Q: The target is ribosome hibernation promoting factor from Myxococcia: MQVVVTFRHMPKSGALKRYAEEKVAHAISKYFKGGEIEAHVVLWVERFWHIADFTITFKGMTAKVEERSEDMYSSIDLAMDKLERQLRRYKEKIRDHKSAPARDVAPMPTTE

The starting nanobody, numbered sequentially along its chain, is: QVQLQESGGGLVQAGGSLRLSCAASGRTSDIIRMGWYRQAPGKERELVATINPEGGTFYADSVRGRFTIARDNAKNTVYLQMNSLNPEDTAVYYCNALVYNPDTDSPRHYWGQGTQVTVSS

Predicted starting complex, target first:
């Protein structure tokens, strides 16, 4: 897993970097094991808004979440909750695809 | 090490109000943020409101305009004033503190035991 954290319009923070790294790694590990996983995190400030933007690429898919509040740690937490919901839906979609029951097909298409 | 003690939960009629309190004790000087989460039966835990030492806040959309978080820094206590309560607010409410550990440069969550809020119609 590769995680890159970028700070824009704000000072760099080791604590924020580690928190974002740990949160995204934890979220992904709950749903996926192995494979190439890349995460790009942008943490930035605009006036009083603290914005956390996450882009996650895995198995040819991309998940994107962004949240904002007056507190960067809270924005990170919100973004992770949103990401986990997306990952859960994706994992359920894969499971349903593999486990989809065969459907009975109405037998006769033609005739009068 | 941080310990959190909630109080103020209970049963209230729809449209009513409650005020939750959470007092932090122990190594409180490293608290980065305090706040409230809630979990209703059969539902995922959700973030409700937070406040940091600088006064920056967050409110979930479902509570914005009805709930207010405030912090008494001298007492290391946060309050959640809950107004215009409705049955969907019924949940166990958990106090949470995010605490910086200078030895590892790594923030950690601490949790209270939870306090039940029940809103009857």
């Amino acid at each position: 897993m590769q995680v890159v954290v970028t700070f824009r319009h704000m000072p760099k923070s080791g604590a924020l970097k580690r928190y974002a790294e740990e949160k995204v790694a934890h979220a992904i590990s709950k749903y996926f094991k192995g494979g190439e996983i890349e995460a790009h995190v942008v943490l930035w400030v605009e006036r009083f808004w603290h914005i956390a933007d996450f882009t996650i690429t895995f198995k040819g898919m991309t998940a994107k979440v962004e949240e904002r509040s007056e507190d960067m740690y809270s924005s990170i937490d919100l973004a992770m909750d949103k990401l986990e919901r997306q990952l859960r839906r994706y994992k359920e979609k894969i499971r349903d695809h593999k486990s989809a029951p065969a459907r009975d097909v109405a037998p006769m298409p033609t005739t009068e | 090490q941080v310990q959190l003690q909630e109080s103020g939960g209970g049963l209230v009629q729809a449209g009513g109000s409650l005020r939750l309190s959470c007092a932090a004790s122990g190594r409180t000087s490293d608290i980065i943020r305090m706040g409230w989460y809630r979990q209703a039966p059969g539902k995922e835990r959700e973030l409700v409101a937070t406040i940091n030492p600088e006064g920056g806040t967050f409110y979930a959309d479902s509570v914005r305009g009805r709930f207010t978080i405030a912090r008494d820094n001298a007492k290391n206590t946060v309050y959640l004033q809950m107004n215009s309560l409705n049955p969907e607010d019924t949940a166990v409410y958990y106090c949470n503190a995010l605490v910086y550990n200078p030895d590892t440069d790594s923030p950690r969550h601490y949790w209270g035991q939870g306090t039940q809020v029940t809103v009857s119609s």

A: Every structure and binding effect here is inferred by computation, not observed in an experiment.

Q: The first round is T50N, in the binder's CDR2. How does it fare?

A: It ranks far worse than the start. Thr50 hydrogen-bonds to Ser74 on a target helix, and with asparagine the model finds no reliable placement for the binder. Asparagine can also form hydrogen bonds, but its polar group sits farther out, so threonine's short reach may be what suits this spot.

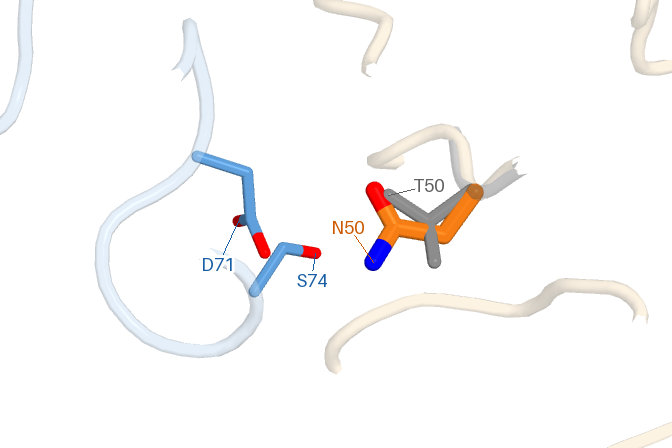
T50N is overlaid on the earlier pose, with the old side chain in gray, the new one in orange, and target Asp71 and Ser74 in blue. Dashes in these pictures mark polar contacts in a single prediction; the description keeps to bonds found in a majority of the models.

Q: What about P107L, in CDR3?

A: That variant is much less likely to bind, by the model. Pro107 rests against the target's helical Ala15 and Tyr19, whereas leucine leaves the binding arrangement uncertain. Both are nonpolar, which suggests that proline's compact ring, or its restraint on the loop backbone, matters here.

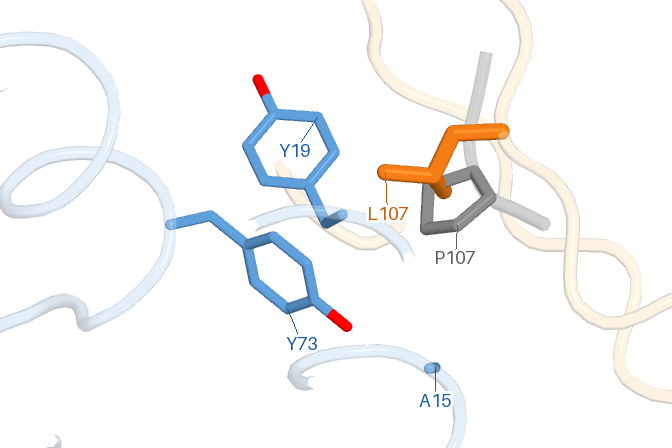
P107L is superimposed on the earlier pose beside target Ala15, Tyr19 and Tyr73.

Q: And L98W, in the same loop?

A: The swap ranks far worse. Leu98 lies against two target aromatics, Tyr19 and Tyr73, and no convincing complex emerges with tryptophan. Its double ring is probably too bulky for the space.

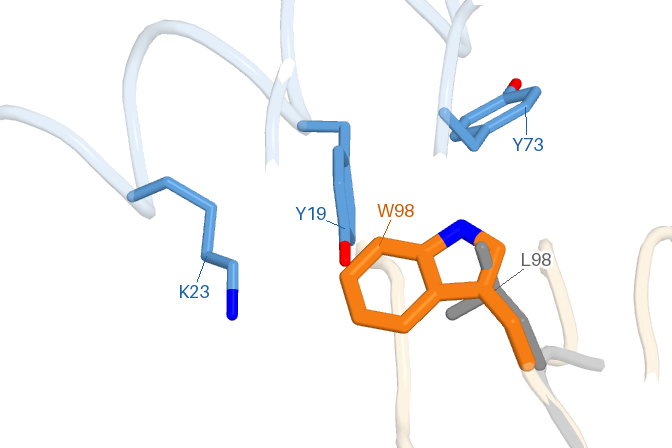
L98W is laid onto the earlier pose with target Tyr19, Lys23 and Tyr73.

Q: What does R33S do in CDR1?

A: By the model, it makes the nanobody far less likely to bind. Arg33 leans on target Asp71, hydrogen-bonds to Ser74 and forms a salt bridge with Asp77. The serine variant has no dependable pose, plausibly because a short, neutral side chain can neither span this acidic patch nor balance its charge.

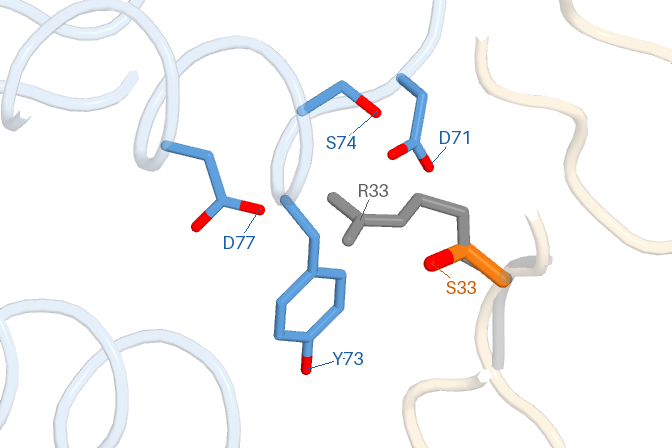
R33S appears on the earlier pose with target Asp71, Tyr73, Ser74 and Asp77.

Q: How does E54F, in CDR2, turn out?

A: It ranks much worse. Glu54 has no consistent contact with the target, yet with phenylalanine the binder cannot be placed with confidence. The contacts don't explain this, though trading a charge for a large hydrophobic ring might disturb the loop.

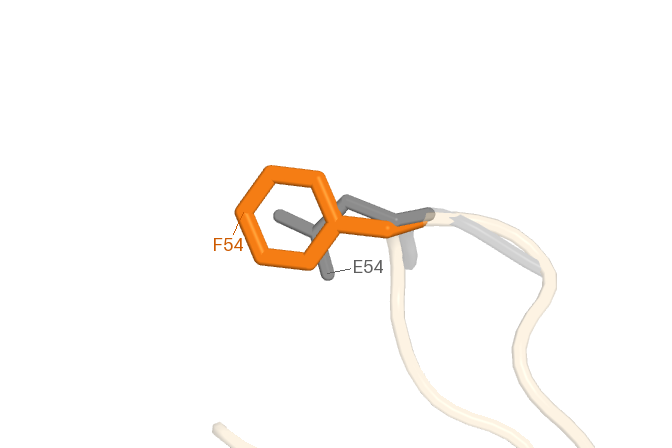
E54F is overlaid on the earlier pose, with no target residue near enough to draw.

Q: What happens with N52R, also in CDR2?

A: The model rates it far less likely to bind, so the starting sequence remains the working design. Asn52 sits against Asp71 in a target loop and hydrogen-bonds to it. Arginine might seem a natural partner for that acid, but it yields no clear binding mode. The position may be too tight for so long a side chain.

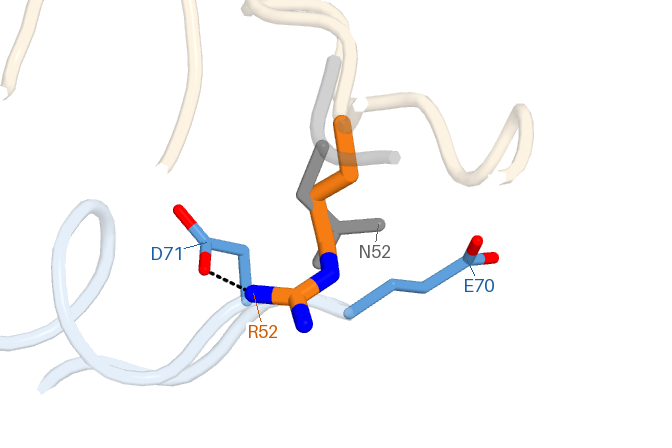
N52R is shown with target Glu70 and Asp71.

Q: R108E reverses a charge in CDR3. What is the result?

A: It ranks better and becomes the working design. Neither Arg108 nor Glu108 keeps a regular contact with the target. Elsewhere, binder Arg33 stops leaning on target Asp71, and binder Ser106 loses its hydrogen bond to target Glu22. These losses don't account for the gain, which could reflect an indirect effect on the loop's shape.

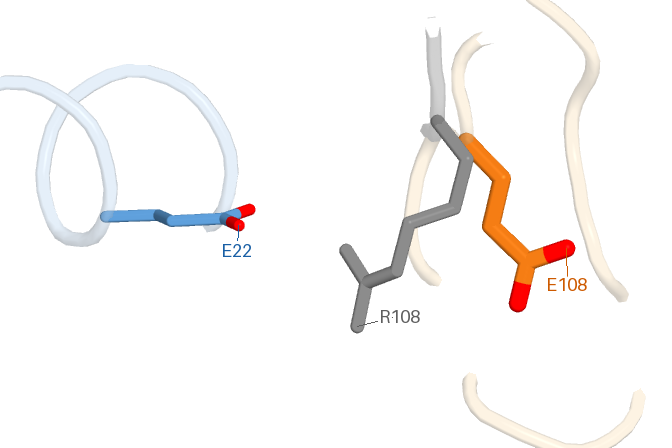
R108E is shown with target Glu22.

Q: With Glu108 in place, what does Y100L do in CDR3?

A: This variant is far more likely to bind, by the model, and the working design now carries both swaps. Tyr100 lies against target Ala15, while Leu100 only grazes it. Binder Arg33 regains its contact with target Asp71, and binder Asp105 fits less closely against target Arg18 while keeping its polar bonds there. A smaller side chain may let the loop settle more comfortably, but the contacts alone don't explain so large a gain.

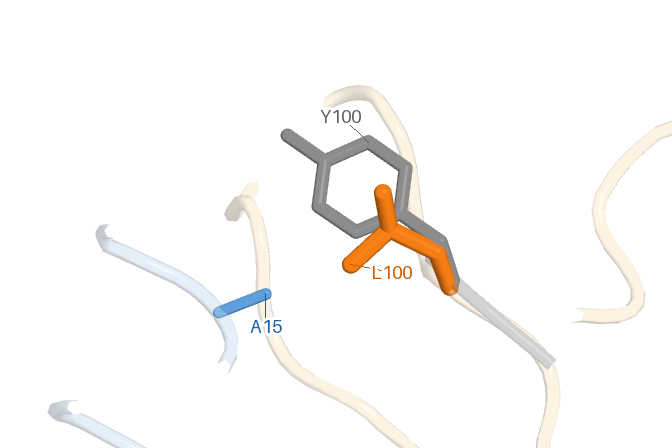
Y100L is shown beside target Ala15.

Q: How does R33G, in CDR1, compare with that working design?

A: It ranks far worse. Glycine removes the side chain that reaches target Asp71, Ser74 and Asp77, and the predicted complex becomes unreliable. As with serine, losing the salt bridge and hydrogen bond is a likely cause.

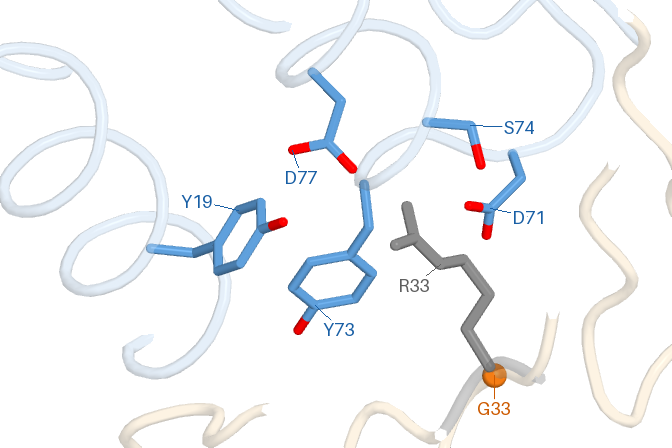
R33G is laid onto the earlier pose among target Tyr19, Asp71, Tyr73, Ser74 and Asp77.

Q: What comes of G56Y, in CDR2?

A: The nanobody is much less likely to bind, according to the model. Gly56 just brushes the target loop at Glu70 and Asp71. With tyrosine the binder takes a different pose, in which Tyr56 hydrogen-bonds to target Glu22 and rests against Lys23 and His26. The ring may not fit the original arrangement, and its new contacts apparently don't compensate for the move.

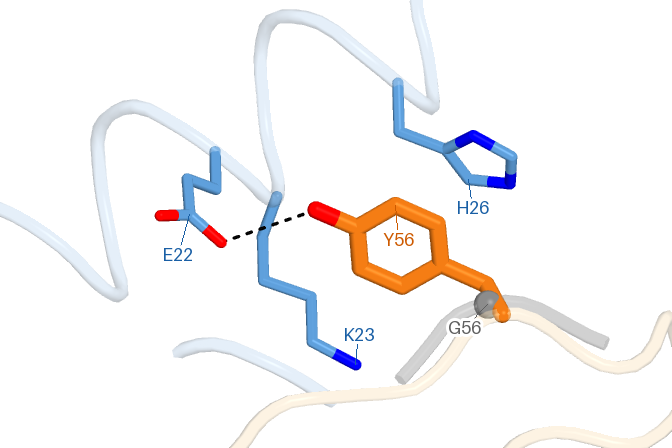
G56Y is shown with target Glu22, Lys23 and His26, with the old binder laid onto the new pose.

Q: And N52R, now alongside Leu100 and Glu108?

A: Again it ranks far worse. Asn52's close, hydrogen-bonded fit with target Asp71 gives way to an uncertain placement. The two CDR3 swaps don't appear to make arginine any easier to accommodate in CDR2.

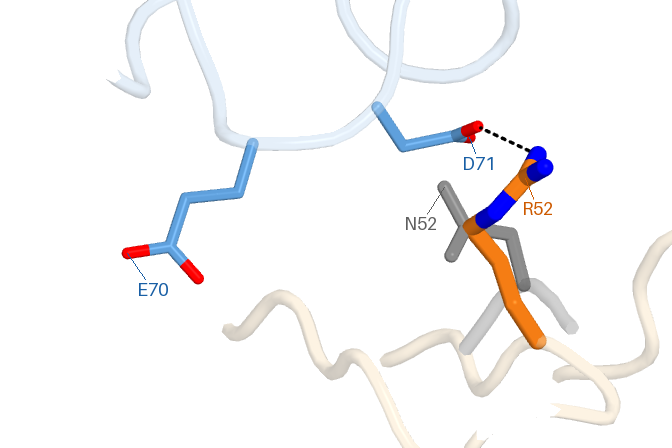
N52R is drawn beside target Glu70 and Asp71.

Q: What does the round with G55H, in CDR2, show?

A: It ranks about the same, and the working design keeps Gly55. Glycine and histidine both make only glancing contact with target Glu70. There seems to be room for the ring here, but little for it to gain.

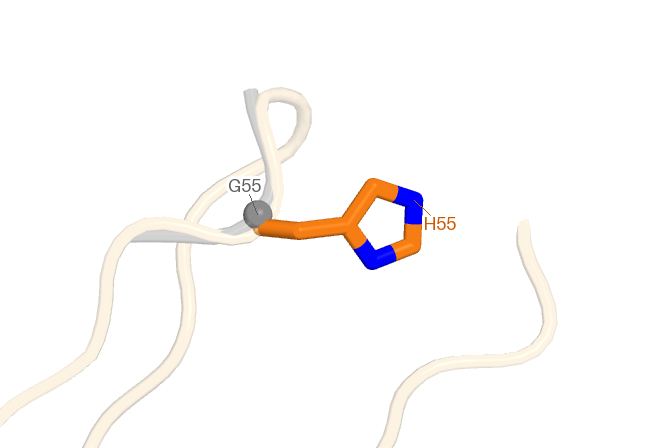
G55H is shown with no target residue close enough to include.

Q: How about T57D, further along CDR2?

A: By the model, that variant is far less likely to bind. Thr57 hydrogen-bonds to target Glu70 through both backbone and side chain, including a bond between the two backbones. With aspartate, no trustworthy pose is found. A negative charge beside target Glu70 and Asp71 is probably repelled, which could pull the backbone pairing apart as well.

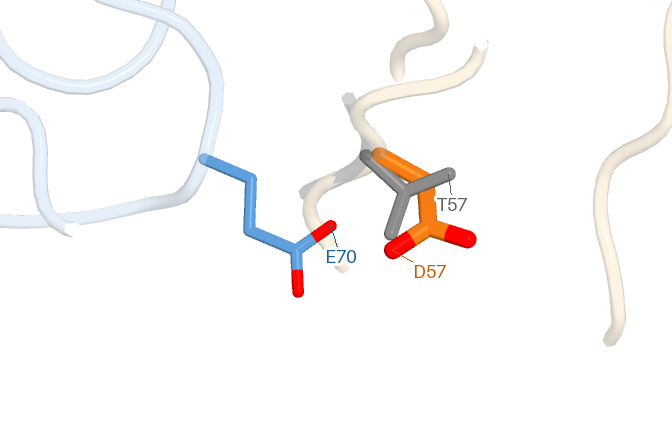
T57D is superimposed on the earlier pose next to target Glu70.

Q: How does R33S fare in the current working design?

A: It ranks far worse, as it does in the starting sequence. Without arginine's links to target Asp71, Ser74 and Asp77, the model cannot settle on a complex. The revised CDR3 seems no substitute for this part of CDR1.

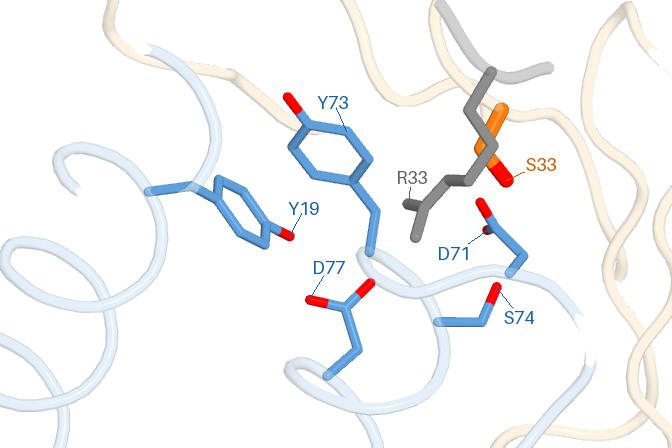
R33S is shown among target Tyr19, Asp71, Tyr73, Ser74 and Asp77.

Q: What is the effect of L98Y, in CDR3?

A: The model makes it much less likely to bind. Leu98 nestles against target Tyr19 and Tyr73, and although another tyrosine could in principle stack with them, the binder's position becomes doubtful. Together with the tryptophan result, this suggests a space shaped for a smaller, aliphatic side chain.

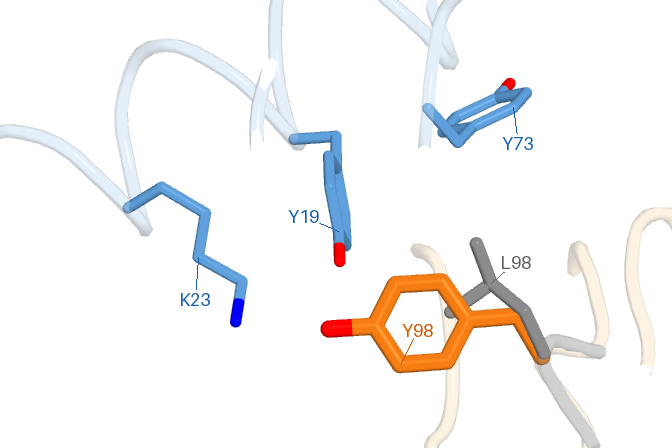
L98Y is overlaid on the earlier pose with target Tyr19, Lys23 and Tyr73.

Q: Where does R33M, in CDR1, land?

A: It ranks much worse, with no well-defined complex. Methionine keeps much of arginine's length and flexibility, but it cannot form the salt bridge to target Asp77 and is a poor hydrogen-bond partner for Ser74. Length alone seems insufficient.

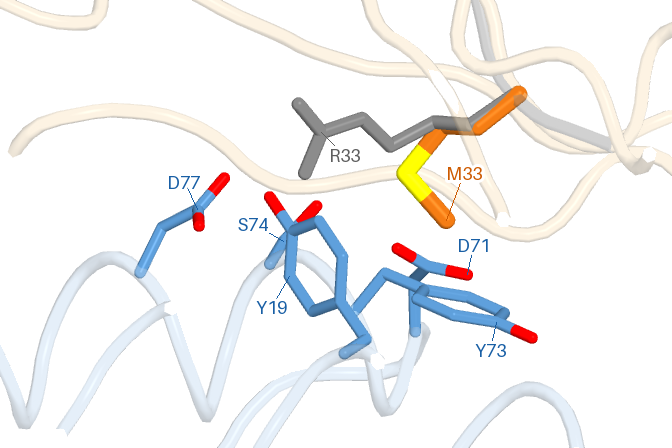
R33M is placed on the earlier pose among target Tyr19, Asp71, Tyr73, Ser74 and Asp77.

Q: And R33H, at the same position?

A: This swap leaves the nanobody far less likely to bind, by the model, and its pose is unresolved. Histidine can donate a hydrogen bond, but it is shorter than arginine and mostly uncharged at neutral pH. Taken with serine, glycine and methionine, it suggests that engaging target Asp71, Ser74 and Asp77 takes reach and positive charge together.

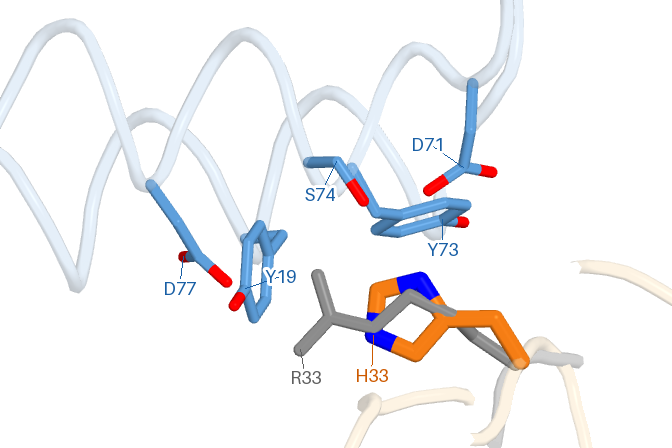
R33H is drawn with target Tyr19, Asp71, Tyr73, Ser74 and Asp77.

Q: Which design ranks best overall?

A: The one carrying Y100L and R108E, which ranks far better than the start and has a confidently predicted interface. Its sequence is: QVQLQESGGGLVQAGGSLRLSCAASGRTSDIIRMGWYRQAPGKERELVATINPEGGTFYADSVRGRFTIARDNAKNTVYLQMNSLNPEDTAVYYCNALVLNPDTDSPEHYWGQGTQVTVSS

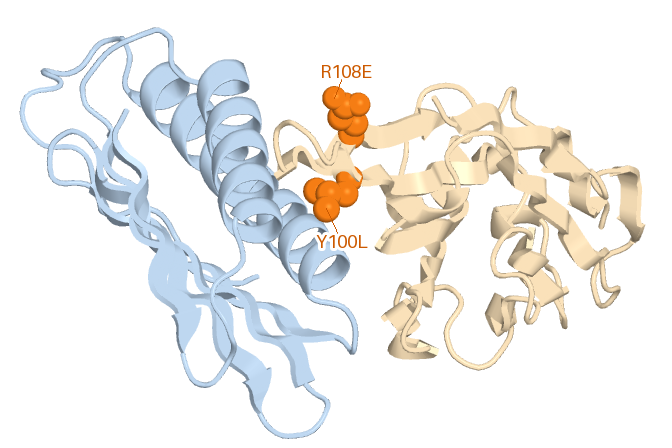
The whole final complex has the target in pale blue and the binder in pale orange, with the changed side chains, Leu100 and Glu108, as orange spheres.

Q: What does this target want from a binder?

A: Around the target's acidic patch, the predictions favor long, positive Arg33 reaching Ser74 and Asp77, supported by short, neutral hydrogen-bonding side chains. Binder Thr50, Asn52 and Thr57 pair with target Ser74, Asp71 and Glu70, respectively. Against target Ala15, Tyr19 and Tyr73, they favor the compact, nonpolar pair Leu98 and Pro107. Leucine is also preferred to tyrosine at binder position 100, and glutamate to arginine at 108, though neither makes much direct contact.

Other modelled contacts go untested by any swap. Binder Ile32 meets target Tyr73, and binder Phe58 lies across target Ser69, Ser74 and Leu78. Binder His109 hydrogen-bonds to target Tyr19, and the backbones of binder Thr104 and Asp105 bond to target Arg18, with Asp105 adding a salt bridge. The binder's framework Glu44 sits near target Glu84, a possible source of repulsion.

The predictions argue against giving up Arg33, Thr50 or Pro107, and against aromatic rings at binder positions 54, 56 or 98, arginine at 52 and an acid at 57. They favor side chains that match the available space as well as the target's charge.